The target is the AbiEi antitoxin C-terminal domain-containing protein from Rhodococcus.

Target sequence: MTGWADSESGASGQVDPDSLLRQLAVAQAGYFTARQATGNGIGTDGFRPRIEAGLWIRIDTDLFRMSDSPQTKFDEFARWCAWYEGAAVVSHQSAADLHGMGHLQPRFLHLSTLDQRTVPSNRLALHHRVLSDRDCEVVGCFRVTTPARTAVDLAAGGVSQEVLDELVGDAITLGRVDSDELHAAVAGEPATVADRIALALLSAG

Starting minibinder sequence: SDEEREEFLERLREKAERILREEFGMDDDEVEEVVERLMQEISGVDNLEEEYDETIEDLRREFRRRRRRR

Predicted complex (target, then binder):
Amino acid sequence: MTGWADSESGASGQVDPDSLLRQLAVAQAGYFTARQATGNGIGTDGFRPRIEAGLWIRIDTDLFRMSDSPQTKFDEFARWCAWYEGAAVVSHQSAADLHGMGHLQPRFLHLSTLDQRTVPSNRLALHHRVLSDRDCEVVGCFRVTTPARTAVDLAAGGVSQEVLDELVGDAITLGRVDSDELHAAVAGEPATVADRIALALLSAG
Amino acid sequence: SDEEREEFLERLREKAERILREEFGMDDDEVEEVVERLMQEISGVDNLEEEYDETIEDLRREFRRRRRRR
């Protein structure tokens, strides 16, 4: 029986809320939400003192960043994925760009999520859809759709067949996807989407 | 409804085309290229109606910057 740590920590042990929040924030590239701060024991009255002390940077109404956390290459993705508290996946044109598929240069940051909260940004393109774990892979502190799911998502959207052919061809040439993965990813999609993927595979071959 | 979404997208296309042509003097080929790329990116986006006015303002900001370059 582990005696001391189990029974006494509930009564006498105080876990430092700032240390708990920092531990969470490190896993999110330094970002954290107001809800995450309160969930770790820092009441809203404690927010302003930490900002004034230079410990936190306010990003928007409900999002903060640890001031000593280094910015990463994919800071914008980390910011918004943290805002969604893990409920969003980088997808579509943004995922294609991240994977080196095609040259789409999107105007918006594309995220897939079922979360329909009003966002404080005009730079997001949101896609309300369900994704399984097999449709996603981890990049640092955020998730992105796999190359195969990304191609299928774009095939279902408004990109031209020429654009789709290029991005599928790029993914195959880079060794990021093969035909078996694409066929698996279109399972359950409409025939029109599957046909577009089949045409892109023929173009690549 | 899907009809309302198509009408909204059509209005967005028309306004974007008008702005690029009338405010920035782009020719038809340039307008078509810019607008088609925009429409390909946003046609499947679920928060589009919330972004309409700002999408238009982003176009204005982008091409104002291009016009002011040396």

All structures here are computed models, so every effect on binding is a prediction rather than a measurement.

The N47M variant is predicted to lose much of the starting design's affinity for the target. N47 lies in the binder loop between helices 2 and 3, where it hydrogen bonds to the backbone of target L124 and L126 and rests against L126. Methionine finds no lasting contact there. An asparagine amide can both donate and accept hydrogen bonds, so it probably suits this exposed strand backbone in a way that a nonpolar side chain cannot. The starting design remains the template, the best design so far, on which the next step builds.

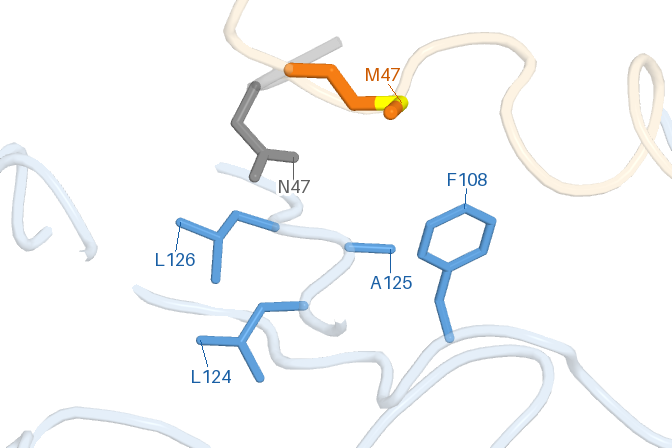
N47M beside target F108, L124, A125 and L126, with the old side chain in gray, the new one in orange and target residues in blue. Here and below, any dashes link polar atoms that lie close in one sampled model; the text follows the consensus of the predictions, so the two can differ.

G44S/T55I, when placed in the template, shifts predicted binding favorably. In the binder loop, G44 only grazes target H127, while serine also brushes G157 and G158. On helix 3, both T55 and its replacement lie against target F108, and binder V45 gains a contact with target H127. Isoleucine plausibly offers the aromatic ring a better nonpolar surface, and serine may restrain the loop, but their contributions cannot be separated. Both mutations enter the template.

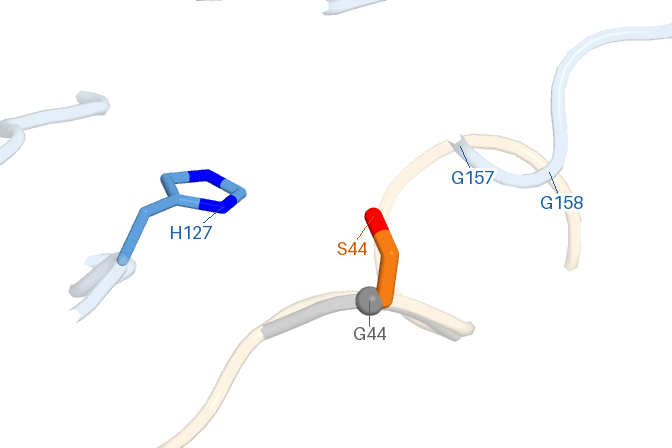
G44S with target H127, G157 and G158.

Predicted binding after E41Q/D46Y is sharply reduced. In the template, E41 on helix 2 sits against target P106, R107 and H110, and hydrogen bonds to H110 and to the backbone of R107 and F108. Binder D46 pairs its backbone with that of target L126 and also bonds to the backbone of H128. The variant cannot be placed reliably on the target, so its contacts are unknown and either mutation could be responsible. Neither is kept.

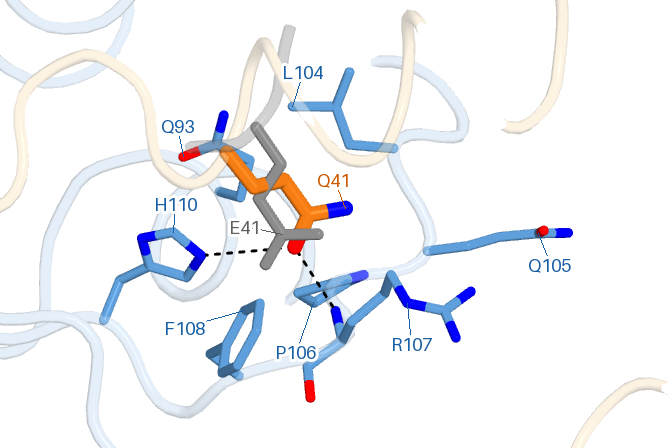
E41Q among target Q93, P106, R107, F108 and H110.

The D46S variant is expected to gain affinity for the target. Serine holds no steady contact in this model, giving up the aspartate's bonds to target L126 and H128. Elsewhere, binder S44 settles against target G157, and binder E54 and D58 against target R123. A small, neutral loop residue may let the rest of the binder seat better, although the local contacts do not explain the gain. D46S is carried forward.

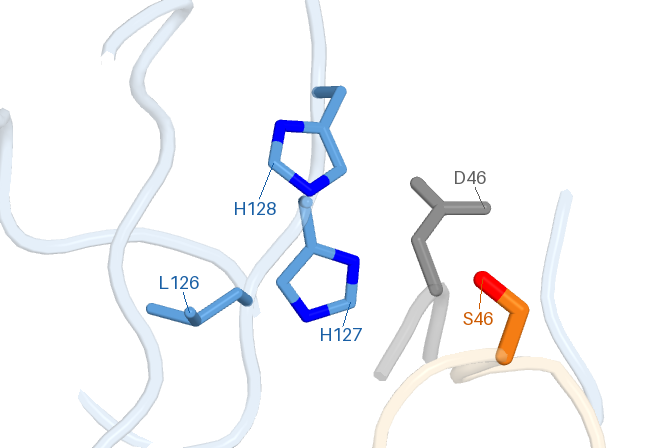
D46S beside target L126, H127 and H128.

Introducing E41Q/E54Q into the template shifts modelled binding strongly for the worse. Before the change, binder E41 bonds to target R107, F108 and H110, while E54 on helix 3 has a hydrogen bond to target N122 and a salt bridge to R123. Afterward, no dependable bound arrangement emerges. Glutamine preserves the size of glutamate but removes its charge and replaces an acceptor oxygen with a donor group. Suspicion falls on E41Q, now shared by two poor variants, though neither isolates it. The template keeps both glutamates.

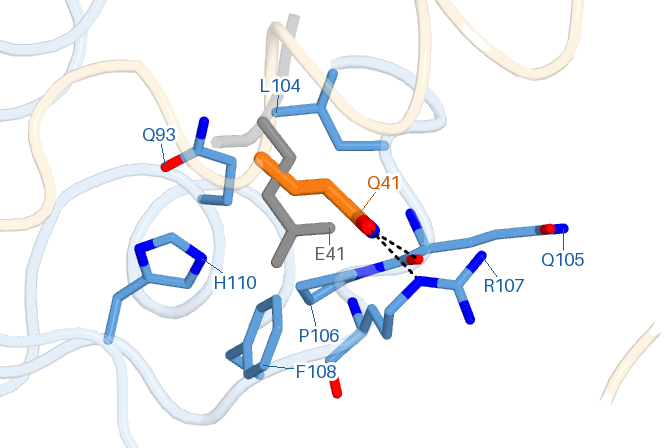
E41Q with target Q93, L104 through F108, and H110.

Binding after V34A/S44Q is predicted to be much weaker. Binder V34, on helix 2, only skims target R107, and binder S44 lies against target G157. The model gives no trustworthy position for the variant. Glutamine might be too long for the space beside the target loop, or alanine might weaken the binder's own packing, but there are no new contacts to decide the matter. The template is unchanged.

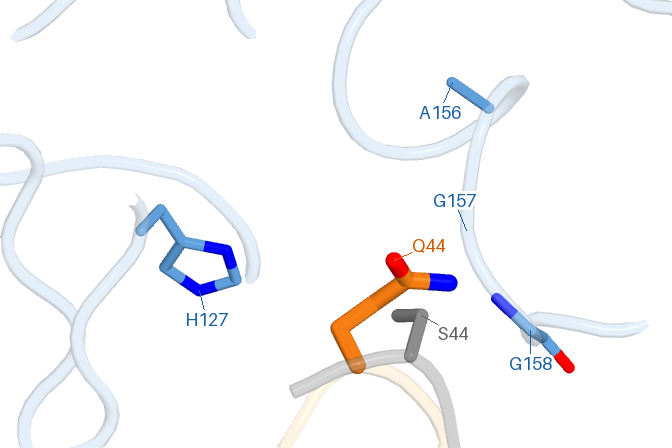
S44Q laid onto the earlier design's pose, near target H127, A156, G157 and G158.

The E41D/L59G variant is predicted to suffer a large loss of affinity. It has no well-defined placement on the target. Aspartate retains the charge of binder E41 but is one methylene shorter, and may fail to reach target H110 and the backbone of R107 and F108 together. Binder L59 makes only a glancing contact with target R107, yet glycine there could destabilize helix 3. Either effect might suffice, and both mutations are dropped.

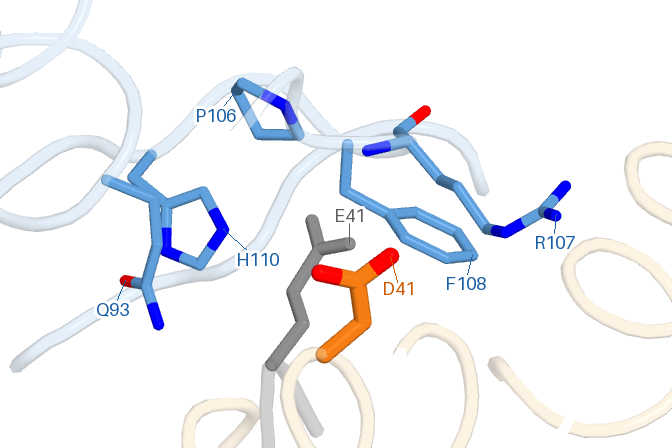
E41D superimposed on the earlier design's pose, with target Q93, P106, R107, F108 and H110.

R37I, placed in the template, moves computed binding far in the unfavorable direction. From helix 2, R37 hydrogen bonds to the backbone of target H103 and L104, whereas isoleucine makes no persistent contact. Binder I42 gains a contact with target F108, but binder I55 loses its own, and binder E54 parts from target R123. The length and donor groups of arginine appear necessary to engage this target loop. R37 stays.

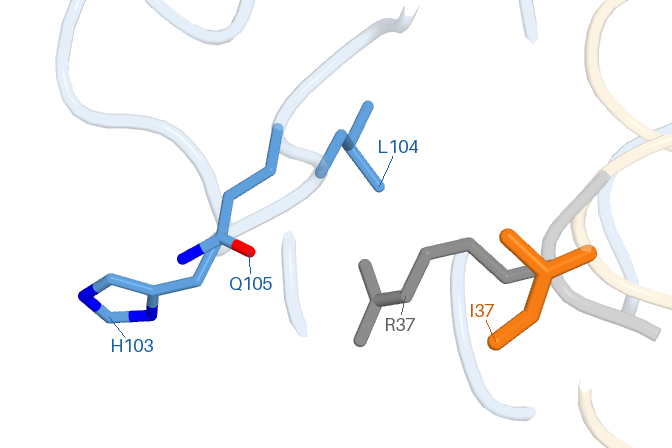
R37I beside target H103, L104 and Q105.

Predicted binding after R68A is essentially unchanged. The position lies near the end of helix 3, and neither arginine nor alanine engages the target consistently, which fits the neutral result. The template retains R68.

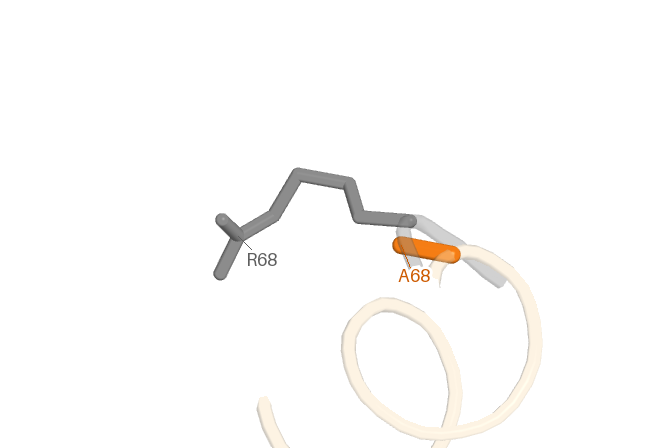
R68A, with no target residue close enough to be drawn.

The E32R variant is expected to lose a great deal of affinity. Neither side chain at this helix 2 position holds a contact with the target. Elsewhere, binder S44 and S46 gain hydrogen bonds along target L126 to H128, while binder S44, L48 and E54 lose their packing against target G157, F108 and R123, respectively. Reversing the charge may disturb the binder's electrostatics, but the contacts give no direct explanation. The mutation is discarded.

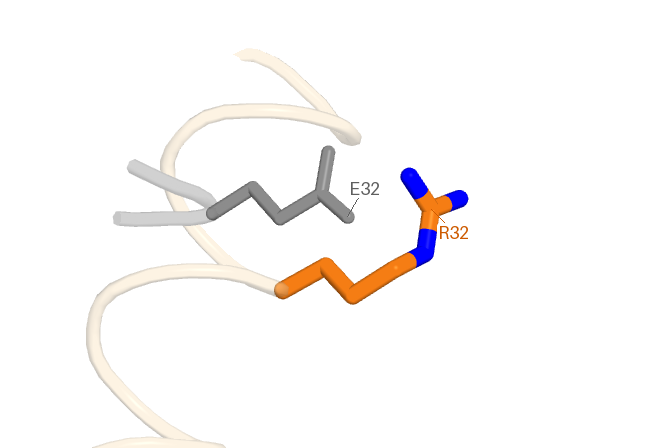
E32R, with no target residue within drawing range.

Adding L48F/R61Y to the template produces a large unfavorable shift in predicted binding. On helix 3, L48 touches target F108, and phenylalanine reaches both F108 and A125. Tyrosine removes the like-charge pairing of binder R61 with target R123 but forms no stable contact. Both changes look reasonable locally, and binder I42 also meets target F108. However, binder S44, E51 and E54 lose packing against target G157, N122 and R123, respectively. The larger ring may displace its neighbors, though this step cannot assign the blame. Neither mutation is adopted.

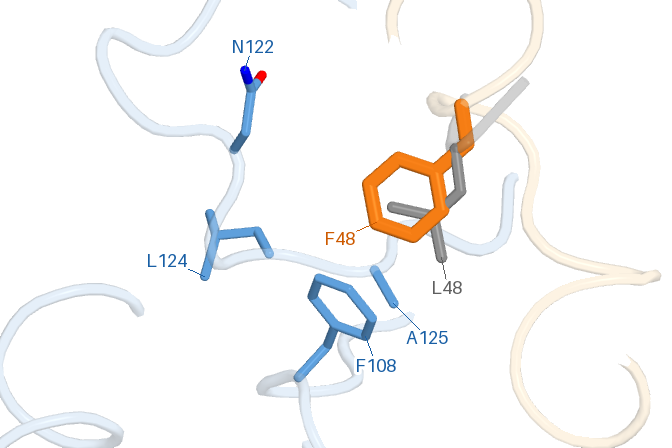
L48F with target F108, N122, L124 and A125.

Modelled binding after E41W is greatly reduced. The glutamate's hydrogen bonds to target H110 and the backbone of R107 and F108 give way to a complex with no reliable geometry. This single mutation isolates binder position 41, and suggests that a bulky indole cannot stand in for a compact hydrogen-bond acceptor there. E41 remains in the template.

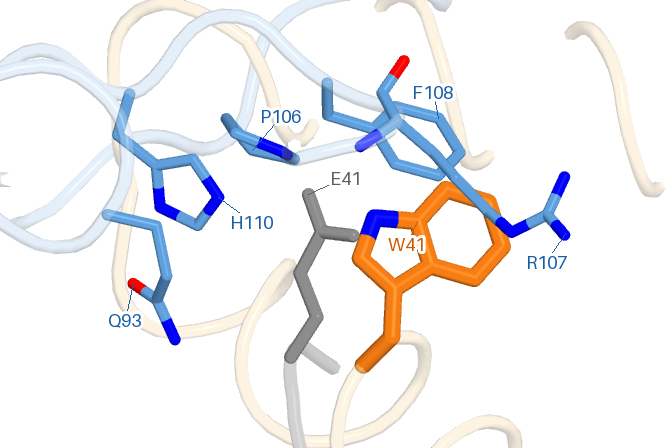
E41W laid onto the earlier design's pose, among target Q93, P106, R107, F108 and H110.

The E41L/D58W variant is predicted to bind far more weakly than the template. A leucine side chain cannot make the hydrogen bonds of binder E41, and tryptophan cannot reproduce the salt bridges from D58, on helix 3, to target R107 and R123. The variant's position on the target is uncertain. The result agrees with the other replacements of E41 and therefore says little about D58 alone. Both acids are retained.

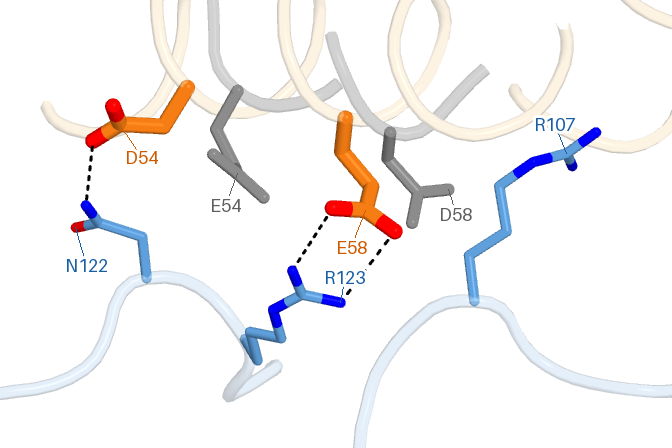
E54D and D58E are the mutations shown with target R107, N122 and R123.

E54D/D58E, when placed in the template, strongly worsens predicted binding. Both charges survive, but their reach changes. The shorter binder D54 still touches target N122 but loses the hydrogen bond to it and the salt bridge to R123. The longer binder E58 bridges only to target R123, where aspartate also held R107. Binder E41, S43 and S44 make new contacts, but losses include the bond from binder N47 to target L124. Placement of these carboxylates seems to matter beyond their charge, and the template stands.

Set beside E41L/D58W, this step shows that preserving both charges need not protect a variant from a large predicted loss.

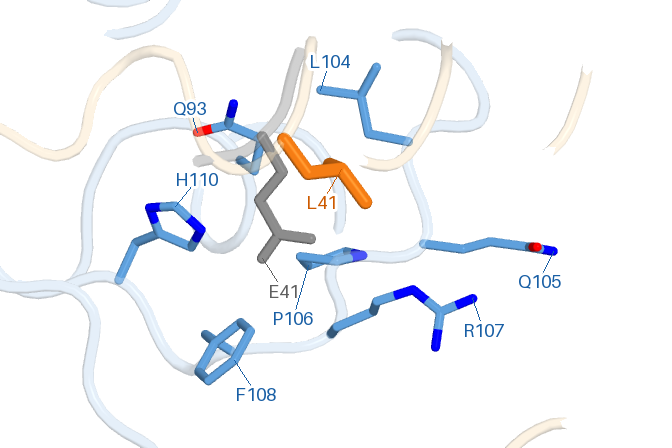
E41L overlaid on the earlier design's pose, with target Q93, L104 through F108, and H110.

Binding after R37V/L38V is computed to fall steeply. Like isoleucine, valine at binder position 37 forfeits the hydrogen bonds to target H103 and L104. Next door on helix 2, V38 presses against target R107, which leucine only brushed, but binder S44 loses packing with target G157, as do binder E54 and D58 with target R123. Given the result for R37I, losing the arginine is a likely cause. Neither mutation is carried forward.

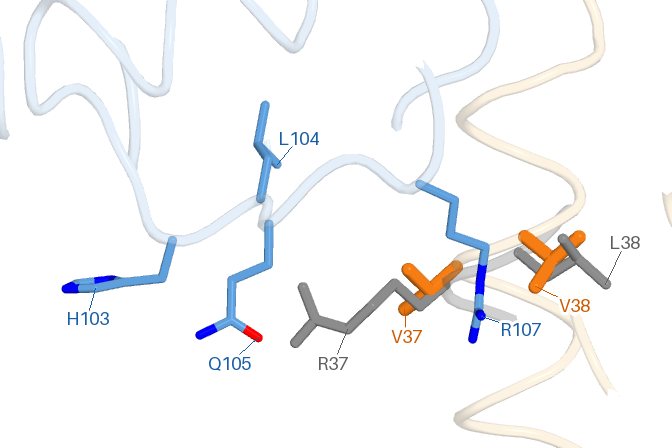
R37V/L38V beside target H103, L104, Q105 and R107.

The E51M variant is predicted to gain affinity for the target. On helix 3, E51 rests against target N122, whereas methionine reaches the nonpolar patch of F108, L124 and A125. Its flexible, uncharged side chain probably covers that surface without the cost of burying a carboxylate. Binder E41 gains contact with target Q93, binder I42 with target F108, and binder S46 pairs with the backbone of target L126. In exchange, binder S44 and L48 lose packing contacts, and binder E54 loses its hydrogen bond to target N122. E51M joins the template.

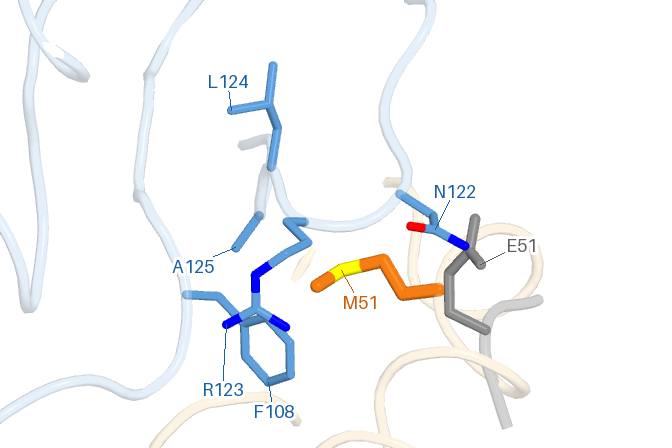
E51M with target F108, N122, R123, L124 and A125.

The best design overall is G44S/D46S/E51M/T55I, predicted to bind far better than the start through a confidently modelled interface.

Final sequence: SDEEREEFLERLREKAERILREEFGMDDDEVEEVVERLMQEISSVSNLEEMYDEIIEDLRREFRRRRRRR

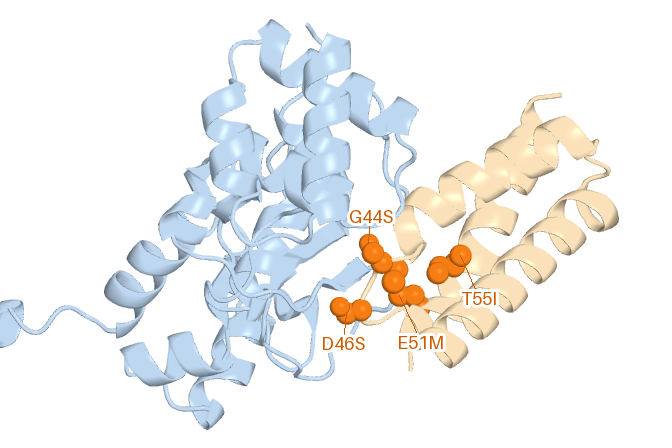
The whole final complex, with the target in pale blue, the binder in pale orange and the side chains that differ from the start as orange spheres.

The predictions favor a binder that satisfies the target's exposed backbone with polar side chains: arginine at 37 for the target loop around L104, glutamate at 41 for target R107, F108 and H110, and asparagine at 47 for target L124 and L126. A single mutation supports each choice. Around target F108 they favor nonpolar binder residues, most clearly M51, accompanied by I42 and I55. Serine is preferred to aspartate at binder position 46, while the benefit of S44 and I55 is established only as a pair. Binder E54, D58 and E62 supply acidic partners for target R107 and R123.

The models disfavor hydrophobic replacements at binder positions 37, 41 and 47, exchanging the lengths of the acids at 54 and 58, and reversing the charge at 32. Larger residues at 44 and 48 also warrant caution, although that evidence comes only from paired mutations.